# Refining an antibody against a DUF305 domain-containing protein

The target is a DUF305 domain-containing protein from Pseudomonadota: MRSIRSTFICACLLPFFTVGAQAHDHAALPVTHGTPEAAFMQDNQVAMDKMMAGMAIKPAGNIDEDFLAMMASHHQGAIDMAMAELRYGTHPQLRRIAQEIIVTQQQEITAMYQALGKPLPPSQPAPDQITPVSQPVP

The starting antibody Fv, numbered sequentially along each chain, is: VH: QVQLVQSGAEVKKPGASVKVSCKAFGYTFTSHSMHWVRQAPGQGLEWVGWILPRYGFTNYAQKFQGRVTMTRDTSISTAYMELSRLRSDDTAVYYCARLITPGGDDVIWGQGTMVTVSS VL: DIQMTQSPSSVSASVGDRVTIACRASESVVMVLNWYQQRPGKAPQLLIYAADILESGVPSRFSGSGSGTDFTLTINSLQPEDFATYYCQQQYKSPYTFGGGTKLEIK

All structures and binding effects described here are computed predictions, not experimental measurements.

## The heavy-chain loops and their light-chain neighbors

Would heavy-chain G103N be expected to raise or lower binding? Neither; it likely leaves binding about the same. Gly103, in CDR-H3, hydrogen-bonds through its backbone to target Glu100, while asparagine finds no lasting partner. New contacts, light-chain Met31 with target Arg95 and light-chain Gln91 with target Gln99, may compensate. The starting design remains the parent, the best design so far, on which each round builds.

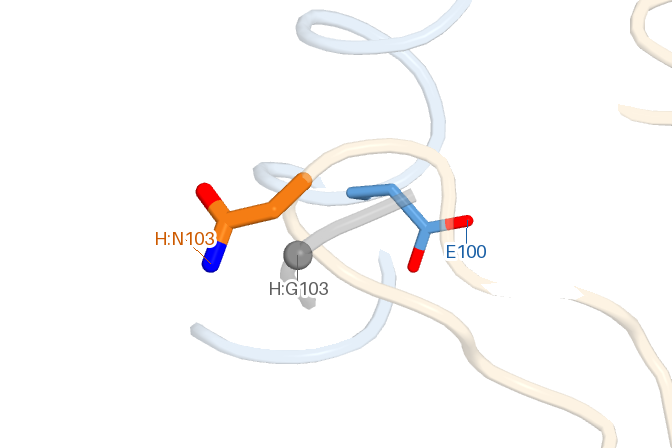
Heavy-chain G103N beside target Glu100, with the old side chain in gray, the new in orange and target residues in blue. Only one of the repeated predictions is pictured each time, with dashes for its possible hydrogen bonds; the discussion ignores those that don't recur across predictions.

Tighter or looser binding after heavy-chain F57G? Looser, by prediction. In CDR-H2, the Phe57 ring lies against target Ala111, Gln114 and Ala115, whereas glycine only grazes Gln114. Small alanines leave a flat patch on a helix, and uncovering it probably sacrifices useful nonpolar packing. The parent keeps Phe57.

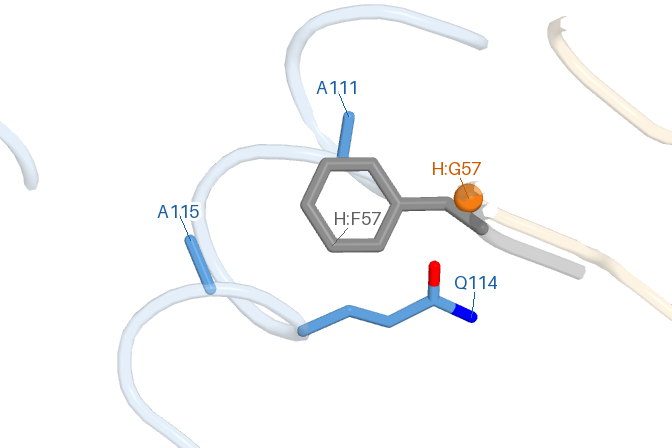
Heavy-chain F57G with target Ala111, Gln114 and Ala115.

Is light-chain Q91Y an upgrade? No, it is a predicted downgrade, and it is dropped. Glutamine and tyrosine at this CDR-L3 position both rest against target Val103, so the contacts do not explain the loss. One possibility is that a rigid ring fits less comfortably than a slender, flexible side chain.

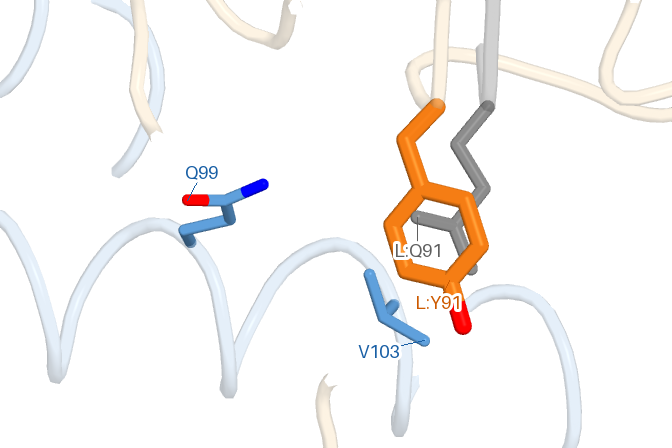
Light-chain Q91Y with target Gln99 and Val103.

Do heavy-chain S33A and W50T, together with light-chain S28R, reduce affinity? Yes, modelled affinity falls sharply. Heavy-chain Ser33 loses its hydrogen bond to target Gln107, and threonine cannot replace the broad contact of Trp50 with target Gln107 and Thr110. Light-chain Ser28 only brushes the target, but arginine there brings positive charge near target Arg87. The antibody also shifts position. Any of the changes could contribute, and none is kept.

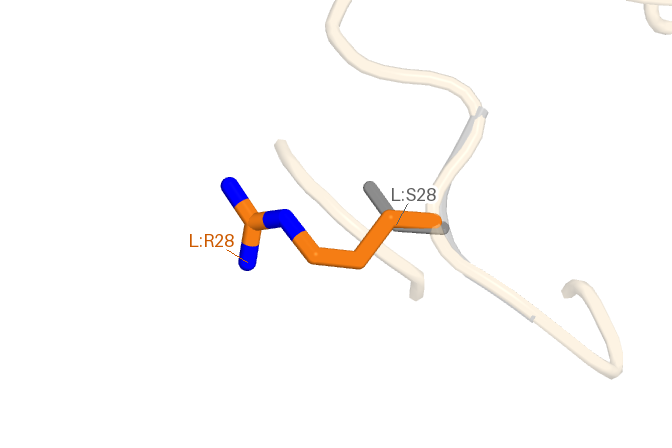
Light-chain S28R, with the parent overlaid on the variant's pose and no target residue near enough to draw.

Suppose heavy-chain L52F is introduced. Is binding predicted to drop? Yes, it is. Leu52 in CDR-H2 sits against target Gln107, while phenylalanine holds no steady contact. Both are hydrophobic, which suggests that the shape of leucine matters here, and the parent retains it.

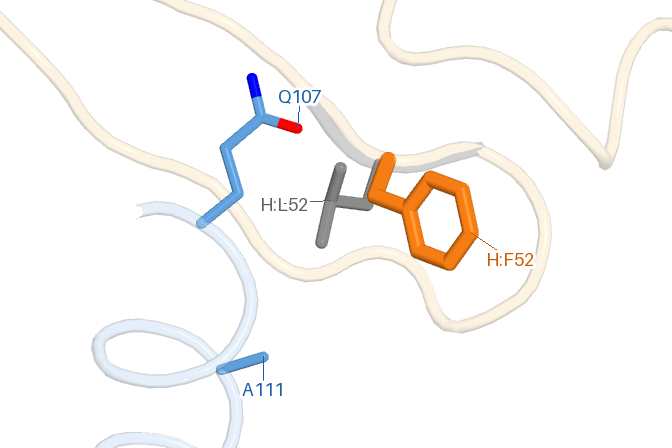
Heavy-chain L52F with target Gln107 and Ala111.

## CDR-L2 and the other binding loops

Should light-chain D52G raise or lower binding? Neither; predicted binding hardly moves, so the parent stands. Asp52 in CDR-L2 forms a salt bridge with target Arg95 that glycine cannot make. The bridge may be worth little, as is common when water competes for the charges, or a new contact between heavy-chain Ile100 and target Glu100 may offset its loss.

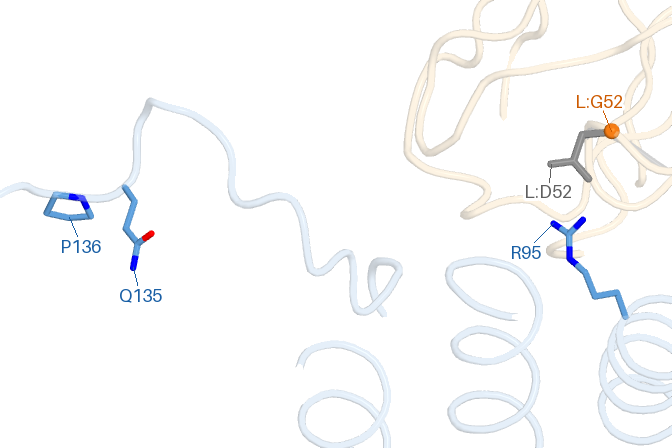
Light-chain D52G with target Arg95, Gln135 and Pro136.

Tighter or looser after heavy-chain P102T with light-chain M31W and A50W? Far looser, the prediction says, and all are discarded. In the parent, heavy-chain Pro102 touches target Thr104, light-chain Met31 lies against target Leu86 and Arg87, and the backbone of light-chain Ala50 bonds to target Gln99. The variant cannot be placed reliably, so its contacts are unknown. Crowding by the tryptophans is plausible but unproven.

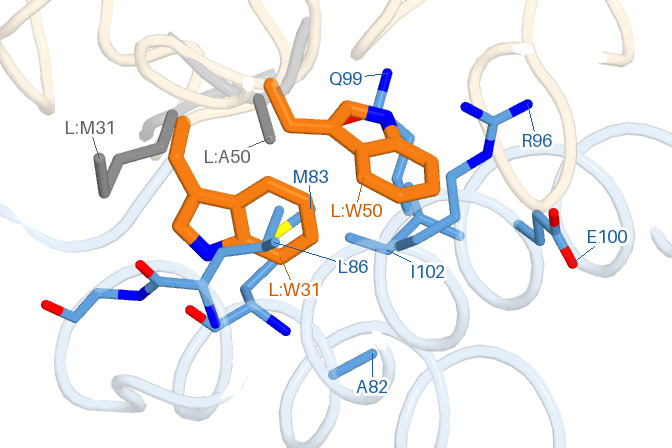
Light-chain M31W and A50W, overlaid on the parent's pose, with target residues including Leu86, Arg87 and Gln99.

Is heavy-chain W50Y an upgrade? No, it is modelled as a downgrade. Tryptophan in CDR-H2 spans target Gln107 and Thr110, about a helical turn apart, but tyrosine reaches only Gln107. The larger ring system seems to supply coverage that even another aromatic residue misses, and Trp50 stays.

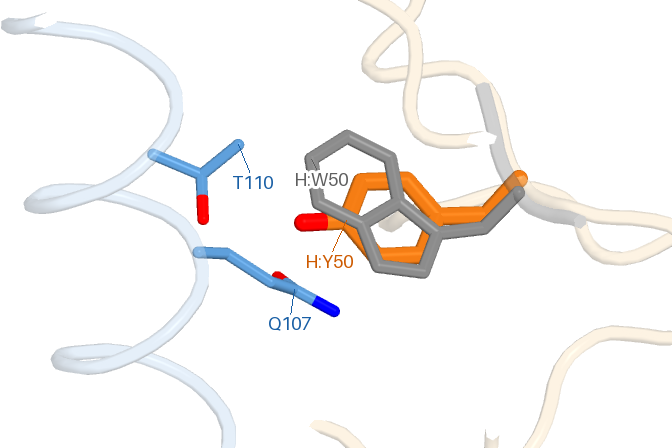
Heavy-chain W50Y with target Gln107 and Thr110.

Do light-chain V32H, A50G and E55W reduce affinity? Yes, predicted affinity decreases greatly. In the parent, Val32 nestles against target Gln99 and Ile102, Ala50 bonds through its backbone to target Gln99, and Glu55 pairs with the charge of target Arg96. No dependable arrangement emerges for the variant. Disturbed packing and a lost salt bridge are possible causes that this round cannot separate. The parent is unchanged.

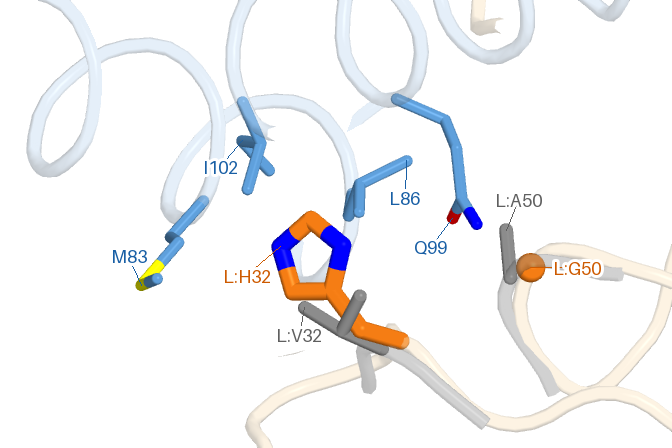
Light-chain V32H and A50G, overlaid on the parent's pose, with target Met83, Leu86, Gln99 and Ile102.

## Around target Arg95 and Arg96

Assume heavy-chain G104R and D105Y arrive with light-chain Y96L. Is binding predicted to drop? No, it is predicted to stay level, and the parent holds. Heavy-chain positions 104 and 105 still bond to target Glu100 and Arg96 through the backbone, which probably explains their tolerance of such different side chains. In the light chain, Tyr96 loses its hydrogen bond to target Gln106, and Tyr92 its bond to the backbone of target Ala126. New hydrogen bonds from light-chain Gln91 and Lys93 may help balance this.

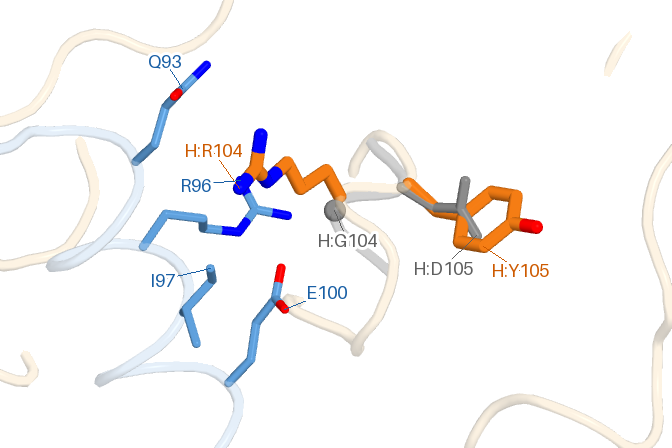
Heavy-chain G104R and D105Y with target Gln93, Arg96, Ile97 and Glu100.

Would light-chain M31V be expected to raise or lower binding? Lower it, most likely. Valine at this CDR-L1 position touches target Leu86 and Arg87, as methionine does, but neighboring light-chain Val32 trades target Ile102 for Met83. A short, branched side chain may make the loop settle less favorably, and Met31 is retained.

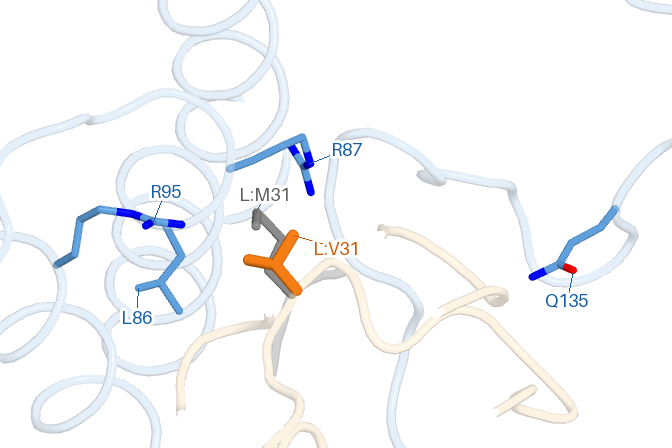
Light-chain M31V with target Leu86, Arg87, Arg95 and Gln135.

Tighter or looser binding after light-chain I53L? Tighter, by prediction. Ile53 in CDR-L2 leans on target Arg95, and leucine keeps that contact while also reaching target Pro92. Moving the branch point outward apparently suits the nonpolar proline ring. Light-chain Ser28 also gains a hydrogen bond to target Asp128. This variant becomes the parent.

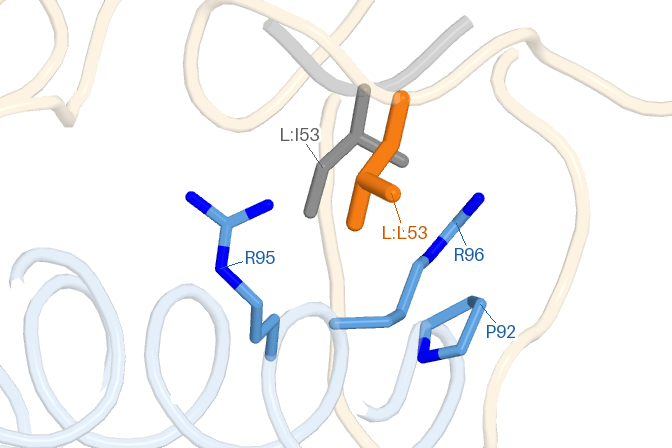
Light-chain I53L with target Pro92, Arg95 and Arg96.

## Along the target helix from Gln99 to Ala115

Is heavy-chain T58A an upgrade? No, it is a computed downgrade and is set aside. Either residue at this CDR-H2 position makes a backbone hydrogen bond to target Gln114, so the contacts leave the result unexplained. Threonine might help maintain the shape of the loop.

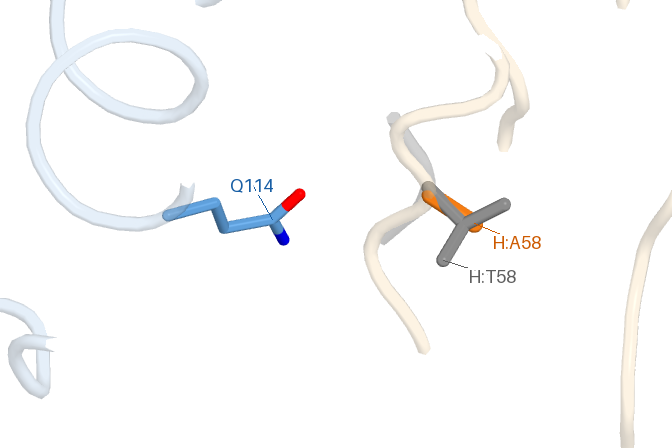
Heavy-chain T58A with target Gln114.

Does heavy-chain P102Y reduce affinity? No, predicted affinity increases, and Tyr102 joins the parent. Proline in CDR-H3 rests on target Thr104, whereas tyrosine only skims target Glu100 and Thr104. Direct contact does not account for the gain. Because proline restricts the backbone, replacing it may let the loop relax.

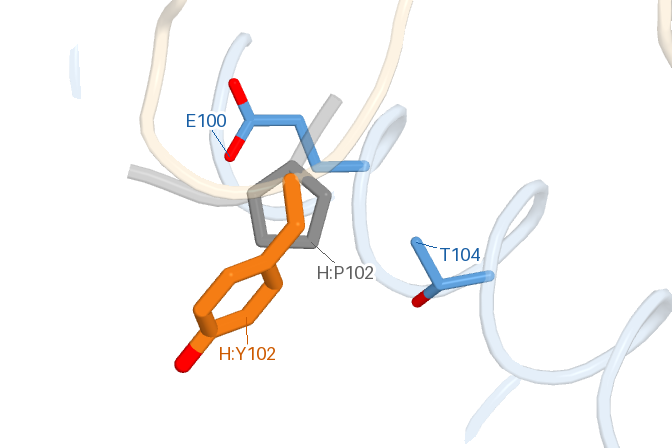
Heavy-chain P102Y with target Glu100 and Thr104.

Suppose heavy-chain F57H and I100Q are combined with light-chain V30L. Is binding predicted to drop? Yes, steeply, and none is carried forward. In the parent, heavy-chain Phe57 covers the patch around target Ala111, heavy-chain Ile100 meets target Gln99, and light-chain Val30 lies against target Met83 and Arg87. The variant's placement is too uncertain to read. Making the heavy-chain packing residues more polar could be costly, though no single change can be blamed.

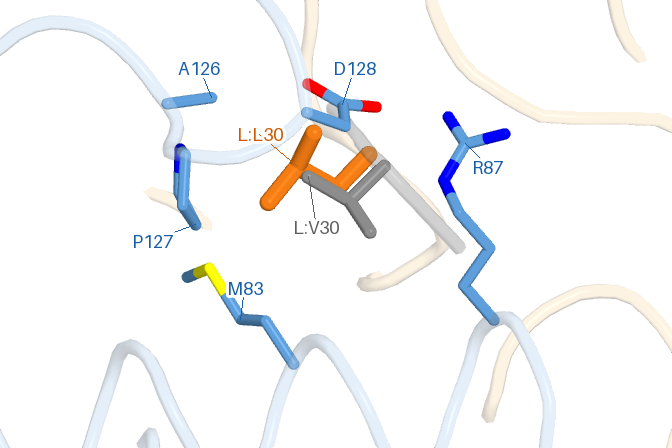
Light-chain V30L with target Met83, Arg87, Ala126, Pro127 and Asp128.

Would heavy-chain Y102R and D106Q, with light-chain Q91E, be expected to raise or lower binding? Raise it, most likely, and all are kept. Heavy-chain Arg102 touches the target as lightly as tyrosine does, and heavy-chain position 106 has no stable contact before or after. Light-chain Glu91 preserves the packing against target Val103 and adds hydrogen bonds to target Gln99 and, through its backbone, target Gln106. Heavy-chain Ile100 also reaches target Glu100, and the backbone of light-chain Ala50 bonds to target Arg95. Glutamate, a strong hydrogen-bond acceptor of glutamine's size, plausibly suits its site, but the credit belongs to the set.

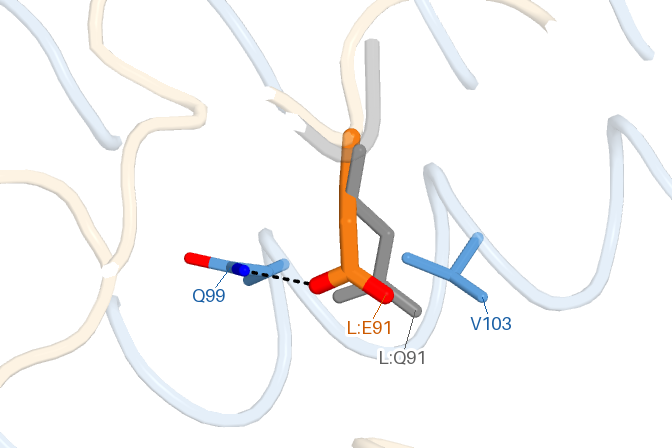
Light-chain Q91E with target Gln99 and Val103.

## The interface as a whole

The best design carries heavy-chain P102R and D106Q with light-chain I53L and Q91E. It is predicted to bind far better than the start, with a confidently modelled interface: VH: QVQLVQSGAEVKKPGASVKVSCKAFGYTFTSHSMHWVRQAPGQGLEWVGWILPRYGFTNYAQKFQGRVTMTRDTSISTAYMELSRLRSDDTAVYYCARLITRGGDQVIWGQGTMVTVSS VL: DIQMTQSPSSVSASVGDRVTIACRASESVVMVLNWYQQRPGKAPQLLIYAADLLESGVPSRFSGSGSGTDFTLTINSLQPEDFATYYCQQEYKSPYTFGGGTKLEIK

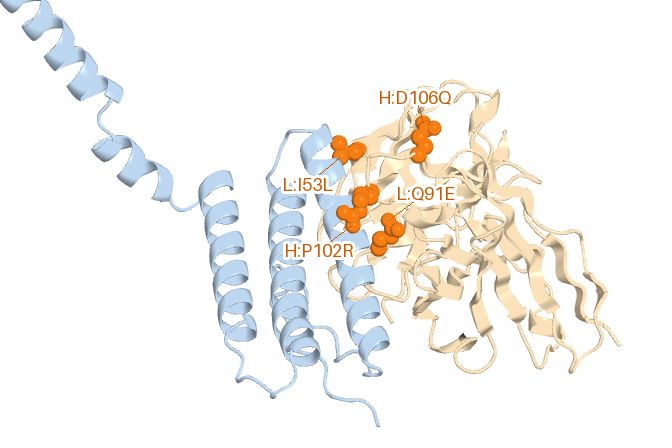
The final complex, with the target in pale blue, the binder in pale orange and side chains that differ from the start as orange spheres.

The predictions favor a binder that fits closely along the target's helices. In the heavy chain, that means broad Trp50 over target Gln107 and Thr110, Leu52 against target Gln107, and aromatic Phe57 across target Ala111, Gln114 and Ala115, with threonine next to it at position 58. CDR-H3 reaches target Arg96 and Glu100 largely through its backbone, tolerates the replacements tried at positions 103 to 105, and fares better with tyrosine than proline at 102, with arginine there in the best combination.

In the light chain, the predictions favor long, flexible Met31 against target Leu86 and Arg87, leucine at 53 against target Pro92 and Arg95, and a slender polar residue at 91 near target Gln99 and Val103. The salt bridge from light-chain Asp52 appears dispensable. Light-chain Val30, Val32, Ala50 and Glu55, like heavy-chain Ser33 and Ile100, are prudent to keep, although the evidence comes only from combined changes.

The predictions discourage shrinking the heavy-chain aromatics at 50 and 57, shortening light-chain Met31, and placing rings at heavy-chain 52 or light-chain 91. More tentatively, they argue against positive charge beside target Arg87 and against adding bulk at several closely packed positions at once.